User: The target is a DUF2442 domain-containing protein from Pseudomonadota, possibly just one domain of it. What is the site like?

Target: MHTHANAEEDRTPEIIPPITPSAPWRVREVEPRPQFRLWVRFNDGTEGDVDMAGLVRSSGAGVFAALRDEMLFRQVRLECGAVTWPGDLDLAPDAMYEAIKVHGEWVVE

Starting minibinder: MKIKRDEITVIIPLNKKGELKYSEEDIFAKDEKGISVDIIIKEVDGKLVIKKSKAHNSKPPSKVIIKEVKIEKLKGKYKVTFILEEIV

In silico complex, binder last:
Amino acid sequence: MHTHANAEEDRTPEIIPPITPSAPWRVREVEPRPQFRLWVRFNDGTEGDVDMAGLVRSSGAGVFAALRDEMLFRQVRLECGAVTWPGDLDLAPDAMYEAIKVHGEWVVE
Amino acid sequence: MKIKRDEITVIIPLNKKGELKYSEEDIFAKDEKGISVDIIIKEVDGKLVIKKSKAHNSKPPSKVIIKEVKIEKLKGKYKVTFILEEIV
Repeated sequence: MHTHANAEEDRTPEIIPPITPSAPWRVREVEPRPQFRLWVRFNDGTEGDVDMAGLVRSSGAGVFAALRDEMLFRQVRLECGAVTWPGDLDLAPDAMYEAIKVHGEWVVE
Repeated sequence: MKIKRDEITVIIPLNKKGELKYSEEDIFAKDEKGISVDIIIKEVDGKLVIKKSKAHNSKPPSKVIIKEVKIEKLKGKYKVTFILEEIV
């Protein structure tokens, strides 16, 4: 709680997020699967699936449209604990971890 | 493709002896918009040095580039603001 000058946060509160260790959601293993899916395992042993089909195939894919090329998709690697593709495309490992912890998978859209 | 400017601010505390709490550790912060930074820091000669930094957006995923880092030393803490460009 930031309690600067004990002010109330009823209009436009300044929210500064807390700092936490990043170790639990560092991805330790990744495997590409057919249909724009990944299997991952995190530093704490949690594992699950990532389904990127919705993102990659959407008209709003943006920079991720490049992953429609299956040969490029299969070149996924780990960089600093995050799944990463050529062209410095990556996925946020904390969001991936949270989704997998809660739902057993991350459906990215 | 569009480029969107954004920012995220973190507070890095000092202990009672004025020492950096998370020196050379991987630390993480994420705001309510889904913008996050993953950083490694160290204090050298009384100045904060960002040894490694990477930013992400998860709502929805996009490419995020750190364009500028503003560091302000305050009593008992550093206030660090990352100026970002998001390529969507």

Expert: It takes in an extended, proline-rich stretch of the target from Glu14 to Arg26, an acidic surface around Glu79, Asp90 and Asp94, and a hydrophobic patch that includes Leu55, Phe64 and Leu91. All structures and outcomes here are computed predictions, not measurements.

User: Binder Val10, in the first strand, has no steady contact with the target. By your best estimate, does V10L strengthen, weaken or preserve binding?

Expert: It preserves it, by this estimate. Leu10 only grazes target Ile15, while binder Tyr22 and Asp26 lose some packing. The longer side chain seems to find little to hold, and the starting sequence remains the best design so far.

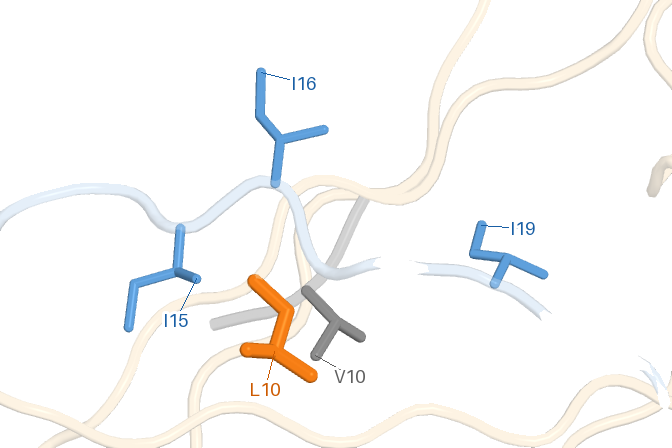
V10L is shown near target Ile15, Ile16 and Ile19, with the old side chain gray, the new one orange and target residues blue. Each close-up shows one of several predicted models, with close polar atoms joined by dashes; only those that persist from model to model count as bonds in the text.

User: Binder Lys63, in the fifth strand, hydrogen-bonds to the backbone of target Gly87. Is K63R a gain, a loss or neutral for binding?

Expert: Neutral, as predicted. Arg63 gives up that bond and lies against target Val63, Asp88 and Leu89, plausibly an even trade. Lysine stays.

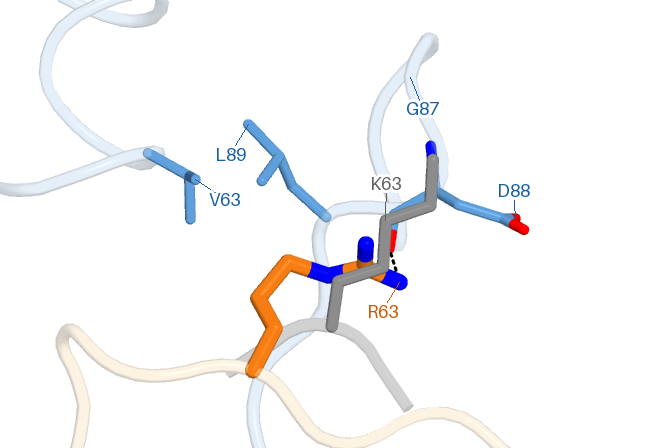
K63R is shown with target Val63, Gly87, Asp88 and Leu89.

User: Binder Lys52, in the fourth strand, rests against target Cys80. Does binding get worse or better with K52E?

Expert: Better, most likely, and this variant becomes the best design so far. Glu52 rests against the same cysteine, so the contacts don't explain the gain. Reversing the charge may suit the wider surroundings.

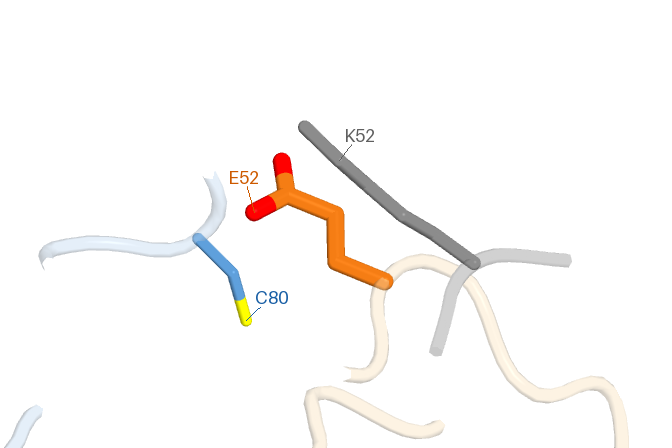
K52E is shown beside target Cys80.

User: Binder Ile11 packs against target Glu14 and Ile16 and pairs its backbone with Ile15, while binder Ala55 brushes target Asp90. Should I worry about I11L/A55L?

Expert: Yes, binding is predicted to be far worse, and the pair is dropped. The complex has no reliable pose, so new contacts can't be read. Losing isoleucine's strand-favoring branch or crowding the fourth strand could be responsible, but the mutations can't be separated.

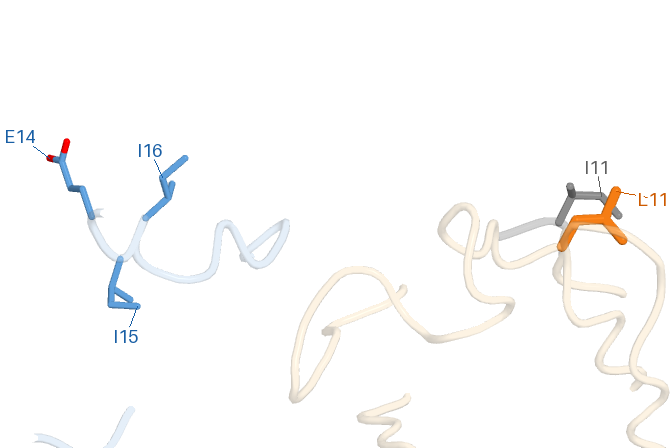
I11L is shown with target Glu14, Ile15 and Ile16.

User: Binder Tyr22, in a loop, lies on target Ile19, Thr20 and Pro21, and Ser36, in the third strand, grazes target Asp94. What is your estimate for Y22L/S36I?

Expert: Weaker binding, by this estimate, so neither is kept. Ile36 reaches target Trp25 and Asp94, but Leu22 has no steady partner. The pose shifts, and the binder's first strand loses contacts with the target's extended stretch. Removing the broad aromatic ring may matter, though the added bulk at 36 could too.

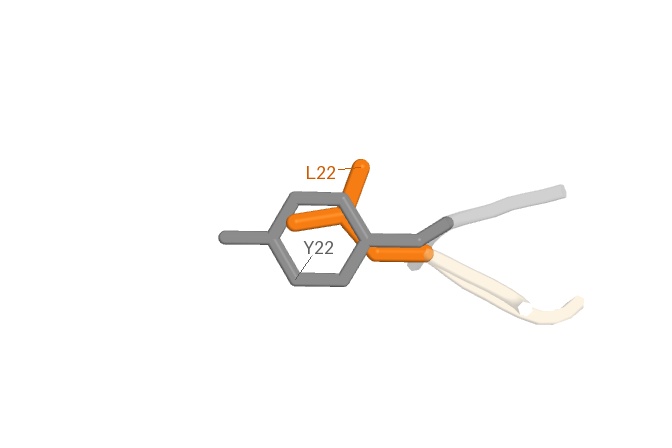
Y22L is shown with the old binder laid onto the new pose and no target residue close enough to draw.

User: Binder Ile39 barely meets target Arg26. Binder Lys54 lies across target Glu79, Cys80, Ala82, Thr84 and Asp90, forming salt bridges with both acids. How would you label I39L/K54H?

Expert: A predicted loss, and it is set aside. Leu39 still barely meets Arg26, while His54 retains only Cys80. Histidine is shorter and mostly uncharged, so the lost bridges are the likelier cause, although this variant doesn't isolate them.

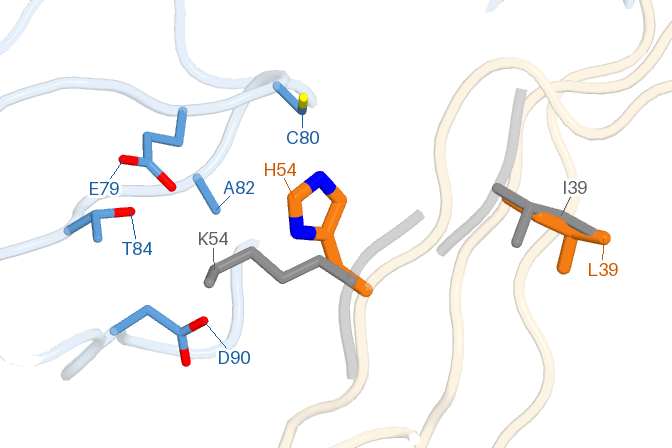
K54H and I39L are shown with target Glu79, Cys80, Ala82, Thr84 and Asp90.

User: Binder Ile11 still lies along target Glu14 to Ile16, and Pro61, in a loop, sits on target Leu55, Phe64, Leu91 and Val108. Is binding worse or better with I11T/P61S?

Expert: Most likely neither, so they aren't adopted. Thr11 has no steady contact, Ser61 just brushes Phe64, and binder Lys79 loses its salt bridge to target Glu14. Binder Pro60 picks up Leu91, which may partly compensate. Neither original side chain looks indispensable.

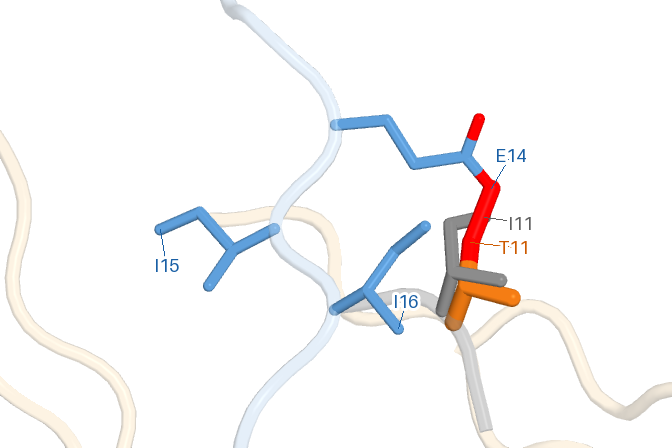
I11T is shown with target Glu14, Ile15 and Ile16.

User: Binder Ser58, in a loop, lightly touches target Ala92 and Ala95. Is there reason to fear that S58H wrecks binding?

Expert: Binding is predicted to worsen, so serine stays. His58 packs against both alanines and target Asp94, and also hydrogen-bonds to Asp94. Those added contacts don't account for a loss; perhaps the ring is too bulky to sit there without strain.

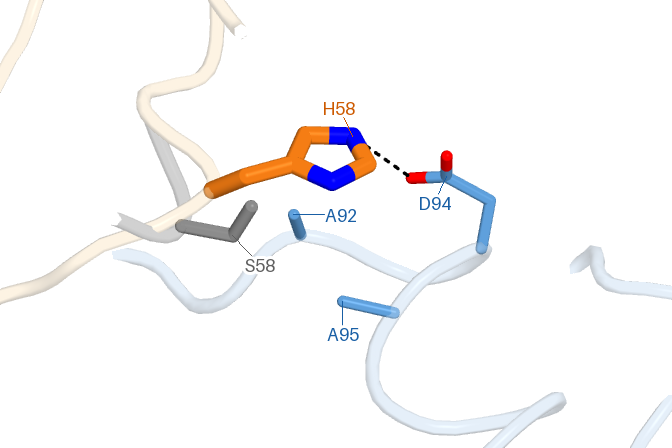
S58H is shown with target Ala92, Asp94 and Ala95.

User: Binder Glu7, in the first strand, skims target Thr12. Would you expect E7K to strengthen, weaken or preserve binding?

Expert: I'd expect it to preserve binding. Lys7 packs on Thr12 and forms a salt bridge with target Asp10, but a bridge near the chain's end is probably exposed and worth little. It isn't carried forward.

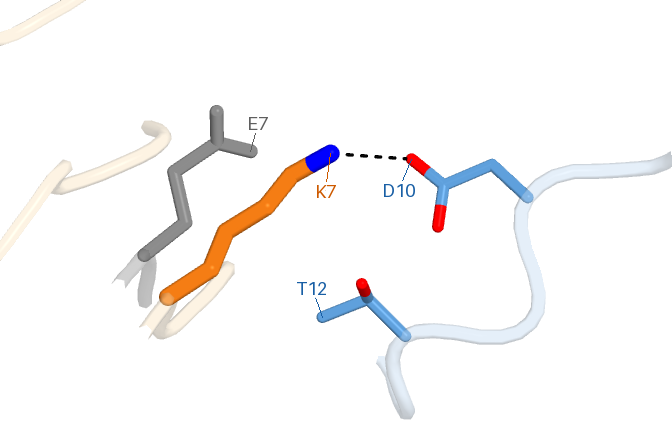
E7K is shown with target Asp10 and Thr12.

User: Binder Glu25, in a loop, leans on target Ile19. Gain, loss or neutral for E25N?

Expert: Neutral in the prediction, and glutamate stays. Asn25 leans on Ile19 too, although binder Pro13 loses its contact there. Touching a hydrophobic side chain presumably doesn't require the charge.

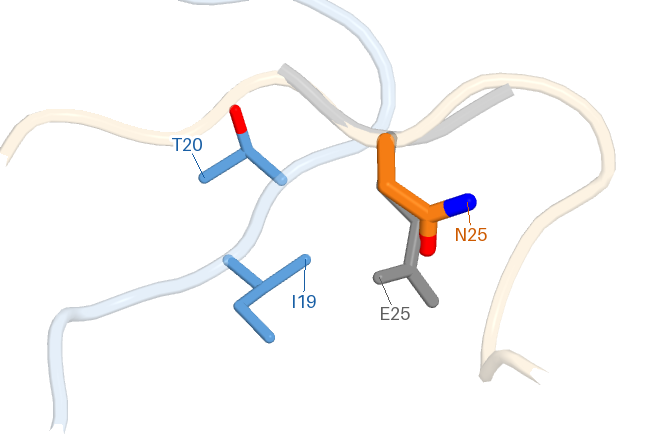
E25N is shown with target Ile19 and Thr20.

User: Next door, binder Glu24 barely reaches target Thr20 and Pro21. Does E24N make binding worse or better?

Expert: Most likely neither, and it is left out. Asn24 has no steady contact, and the binder's first strand loses some of its own. The glutamate probably contributes little to begin with.

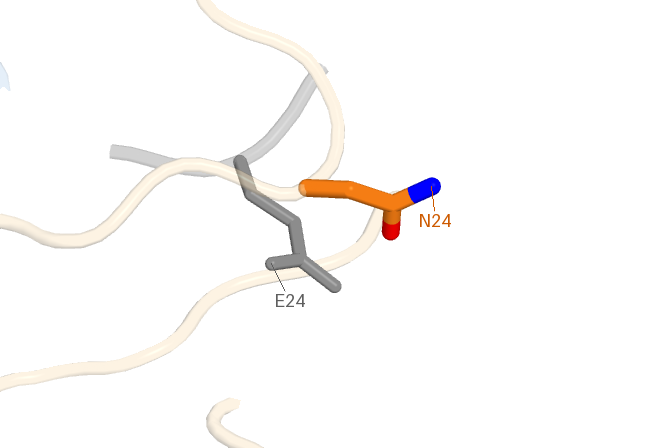
E24N is shown with no target residue close enough to draw.

User: Binder Asn57, in the fourth strand, grazes target Ala92. Should N57L worry me?

Expert: No, it is predicted to leave binding about the same, and it isn't kept. Leu57 still only grazes Ala92, so it seems to bury little. The pose shifts, with the binder's first strand trading old contacts for new ones on target Ile16 and Pro17.

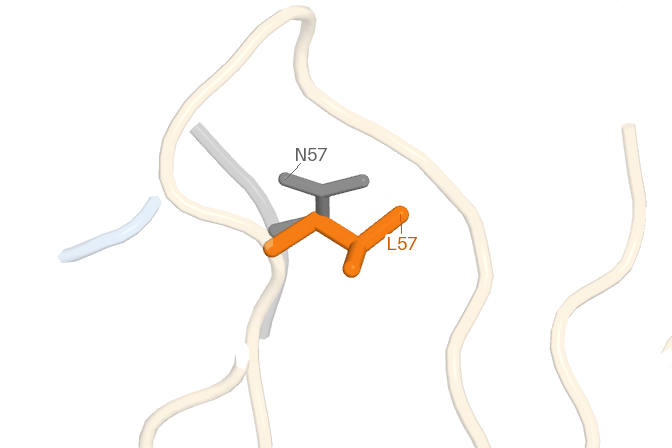
N57L is shown with no target residue close enough to draw.

User: Binder Asp26, in a loop, hydrogen-bonds with target Thr20 and Ala23, packs against Ser22, Ala23 and Arg26, and forms a salt bridge with that arginine. What is your estimate for D26S?

Expert: Binding is preserved, by this estimate, and aspartate stays. Ser26 keeps the backbone pairing with Thr20 and the packing on Ala23. Its salt bridge is gone, but binder Glu52 now pairs with target Arg26, which may make up the difference.

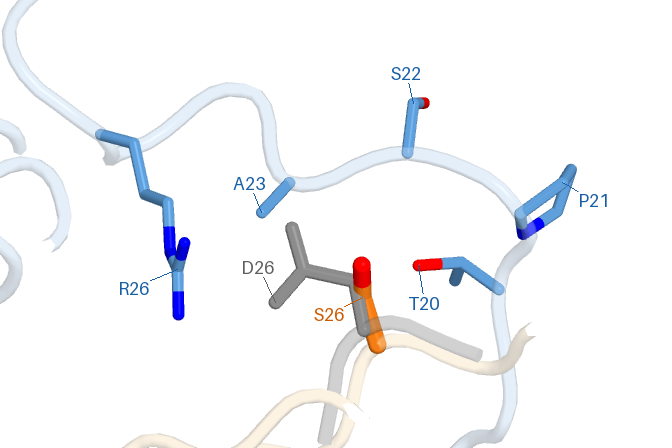
D26S is shown with target Thr20, Pro21, Ser22, Ala23 and Arg26.

User: Binder Ser53, in the fourth strand, brushes target Cys80, and binder Pro61 covers target Leu55, Phe64, Leu91 and Val108. Which label fits S53A/P61G?

Expert: A predicted gain, and both join K52E in the best design so far. Ala53 still brushes Cys80. Gly61 lightly touches target Leu55 and Ala61 through Phe64, while binder Pro60 settles against target Leu91 and Trp106. A more flexible loop may let Pro60 fit the patch, but it also reached Leu91 in the neutral Ser61 variant, and neither mutation can take the credit alone.

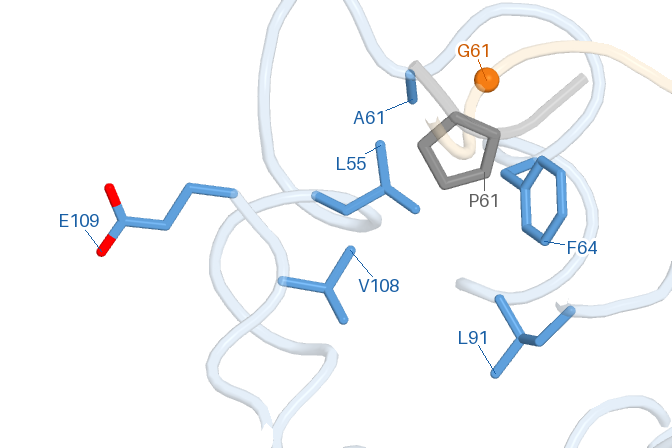
P61G is shown with target Leu55, Ala61, Phe64, Leu91, Val108 and Glu109.

User: Binder Lys30, in the second strand, forms a salt bridge with target Asp94. Worse or better with K30I?

Expert: Worse, most likely, so lysine stays. Ile30 hardly reaches Asp94, and a new contact between binder Ile65 and target Asp88 doesn't rescue it. The aspartate apparently benefits from a long, positive partner.

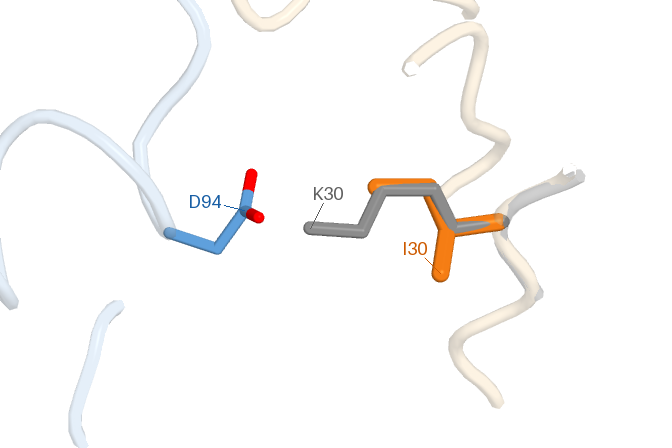
K30I is shown near target Asp94, with the old binder laid onto the new pose.

User: Binder Lys54 still bridges target Glu79 and Asp90 while packing on them and on Cys80, Ala82 and Thr84. Should I be concerned about K54R?

Expert: Yes, binding is predicted to worsen, and the variant is dropped. Arg54 keeps both salt bridges but packs only on Cys80. Histidine also lost that packing, which suggests that lysine's slender, flexible shape matters here as well as its charge.

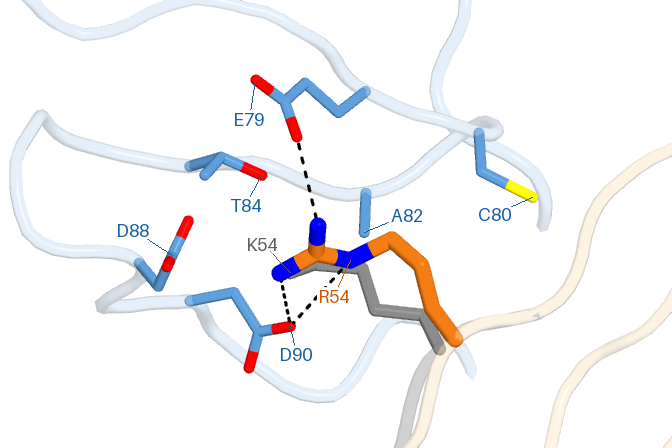
K54R is shown with target Glu79, Cys80, Ala82, Thr84, Asp88 and Asp90.

User: Binder Asp38, in the third strand, forms a salt bridge with target Arg26. Do you estimate that D38S strengthens, weakens or preserves binding?

Expert: It strengthens it greatly, by this estimate, and is kept. Ser38 loses the bridge and only grazes target Cys80 and Pro93. Elsewhere, binder Ile8, Thr9 and Ile12 gain packing on target Pro17, Ile16 and Ile19, respectively, while Glu7 lets go of target Thr12 and Thr9 leaves Glu14. The local contacts don't explain so large a gain. Binder Asp26 and Glu52 both pair with Arg26 in this variant, so another acid may have been costly to accommodate.

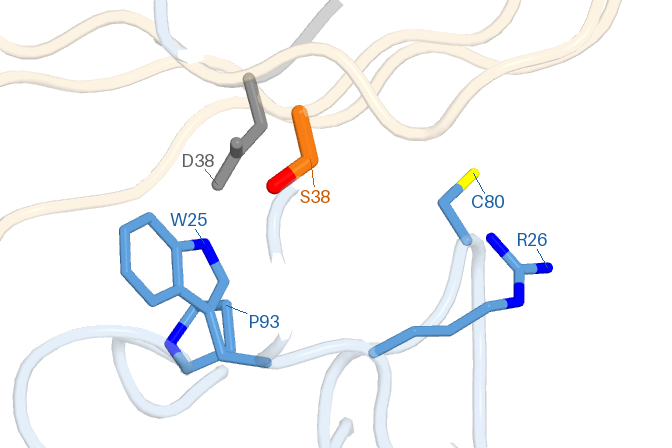
D38S is shown with target Trp25, Arg26, Cys80 and Pro93.

User: Which design is best overall, and what does this target want from a binder?

Expert: The best carries D38S/K52E/S53A/P61G. It is predicted to bind far better than the start, with a confidently modelled interface.

Final binder: MKIKRDEITVIIPLNKKGELKYSEEDIFAKDEKGISVSIIIKEVDGKLVIKEAKAHNSKPGSKVIIKEVKIEKLKGKYKVTFILEEIV

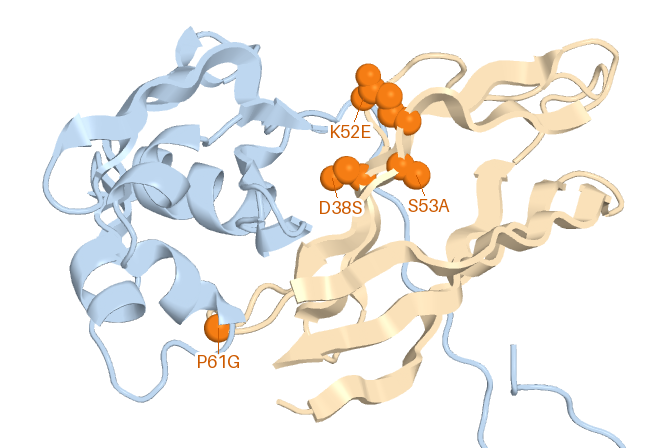
The whole final complex is shown with the target pale blue, the binder pale orange and the side chains that differ from the start as orange spheres.

On the target's acidic surface, the predictions favor lysine at binder position 54, spanning Glu79 to Asp90, and lysine at 30 facing Asp94. Binder His56 also hydrogen-bonds to target Asp90, though it was never varied. Near target Arg26 and Cys80, they favor glutamate at 52 and a small, neutral serine at 38.

The target's extended stretch is held by the binder's largely hydrophobic first strand, Tyr22 and Ile27, with Phe28 against target Trp25. At the hydrophobic patch, binder Pro60 packs on target Val108 and Gly61 pairs its backbone with target Val63, with glycine favored only as tested, alongside Ala53.

The predictions argue against arginine at binder position 54, isoleucine at 30 and histidine at 58, and against the pairs I11L/A55L, Y22L/S36I and I39L/K54H. The swaps tried at 7, 10, 24, 25, 26, 57 and 63 make little difference. Overall, they favor side chains that fit their surroundings over ones that merely add a contact or a salt bridge.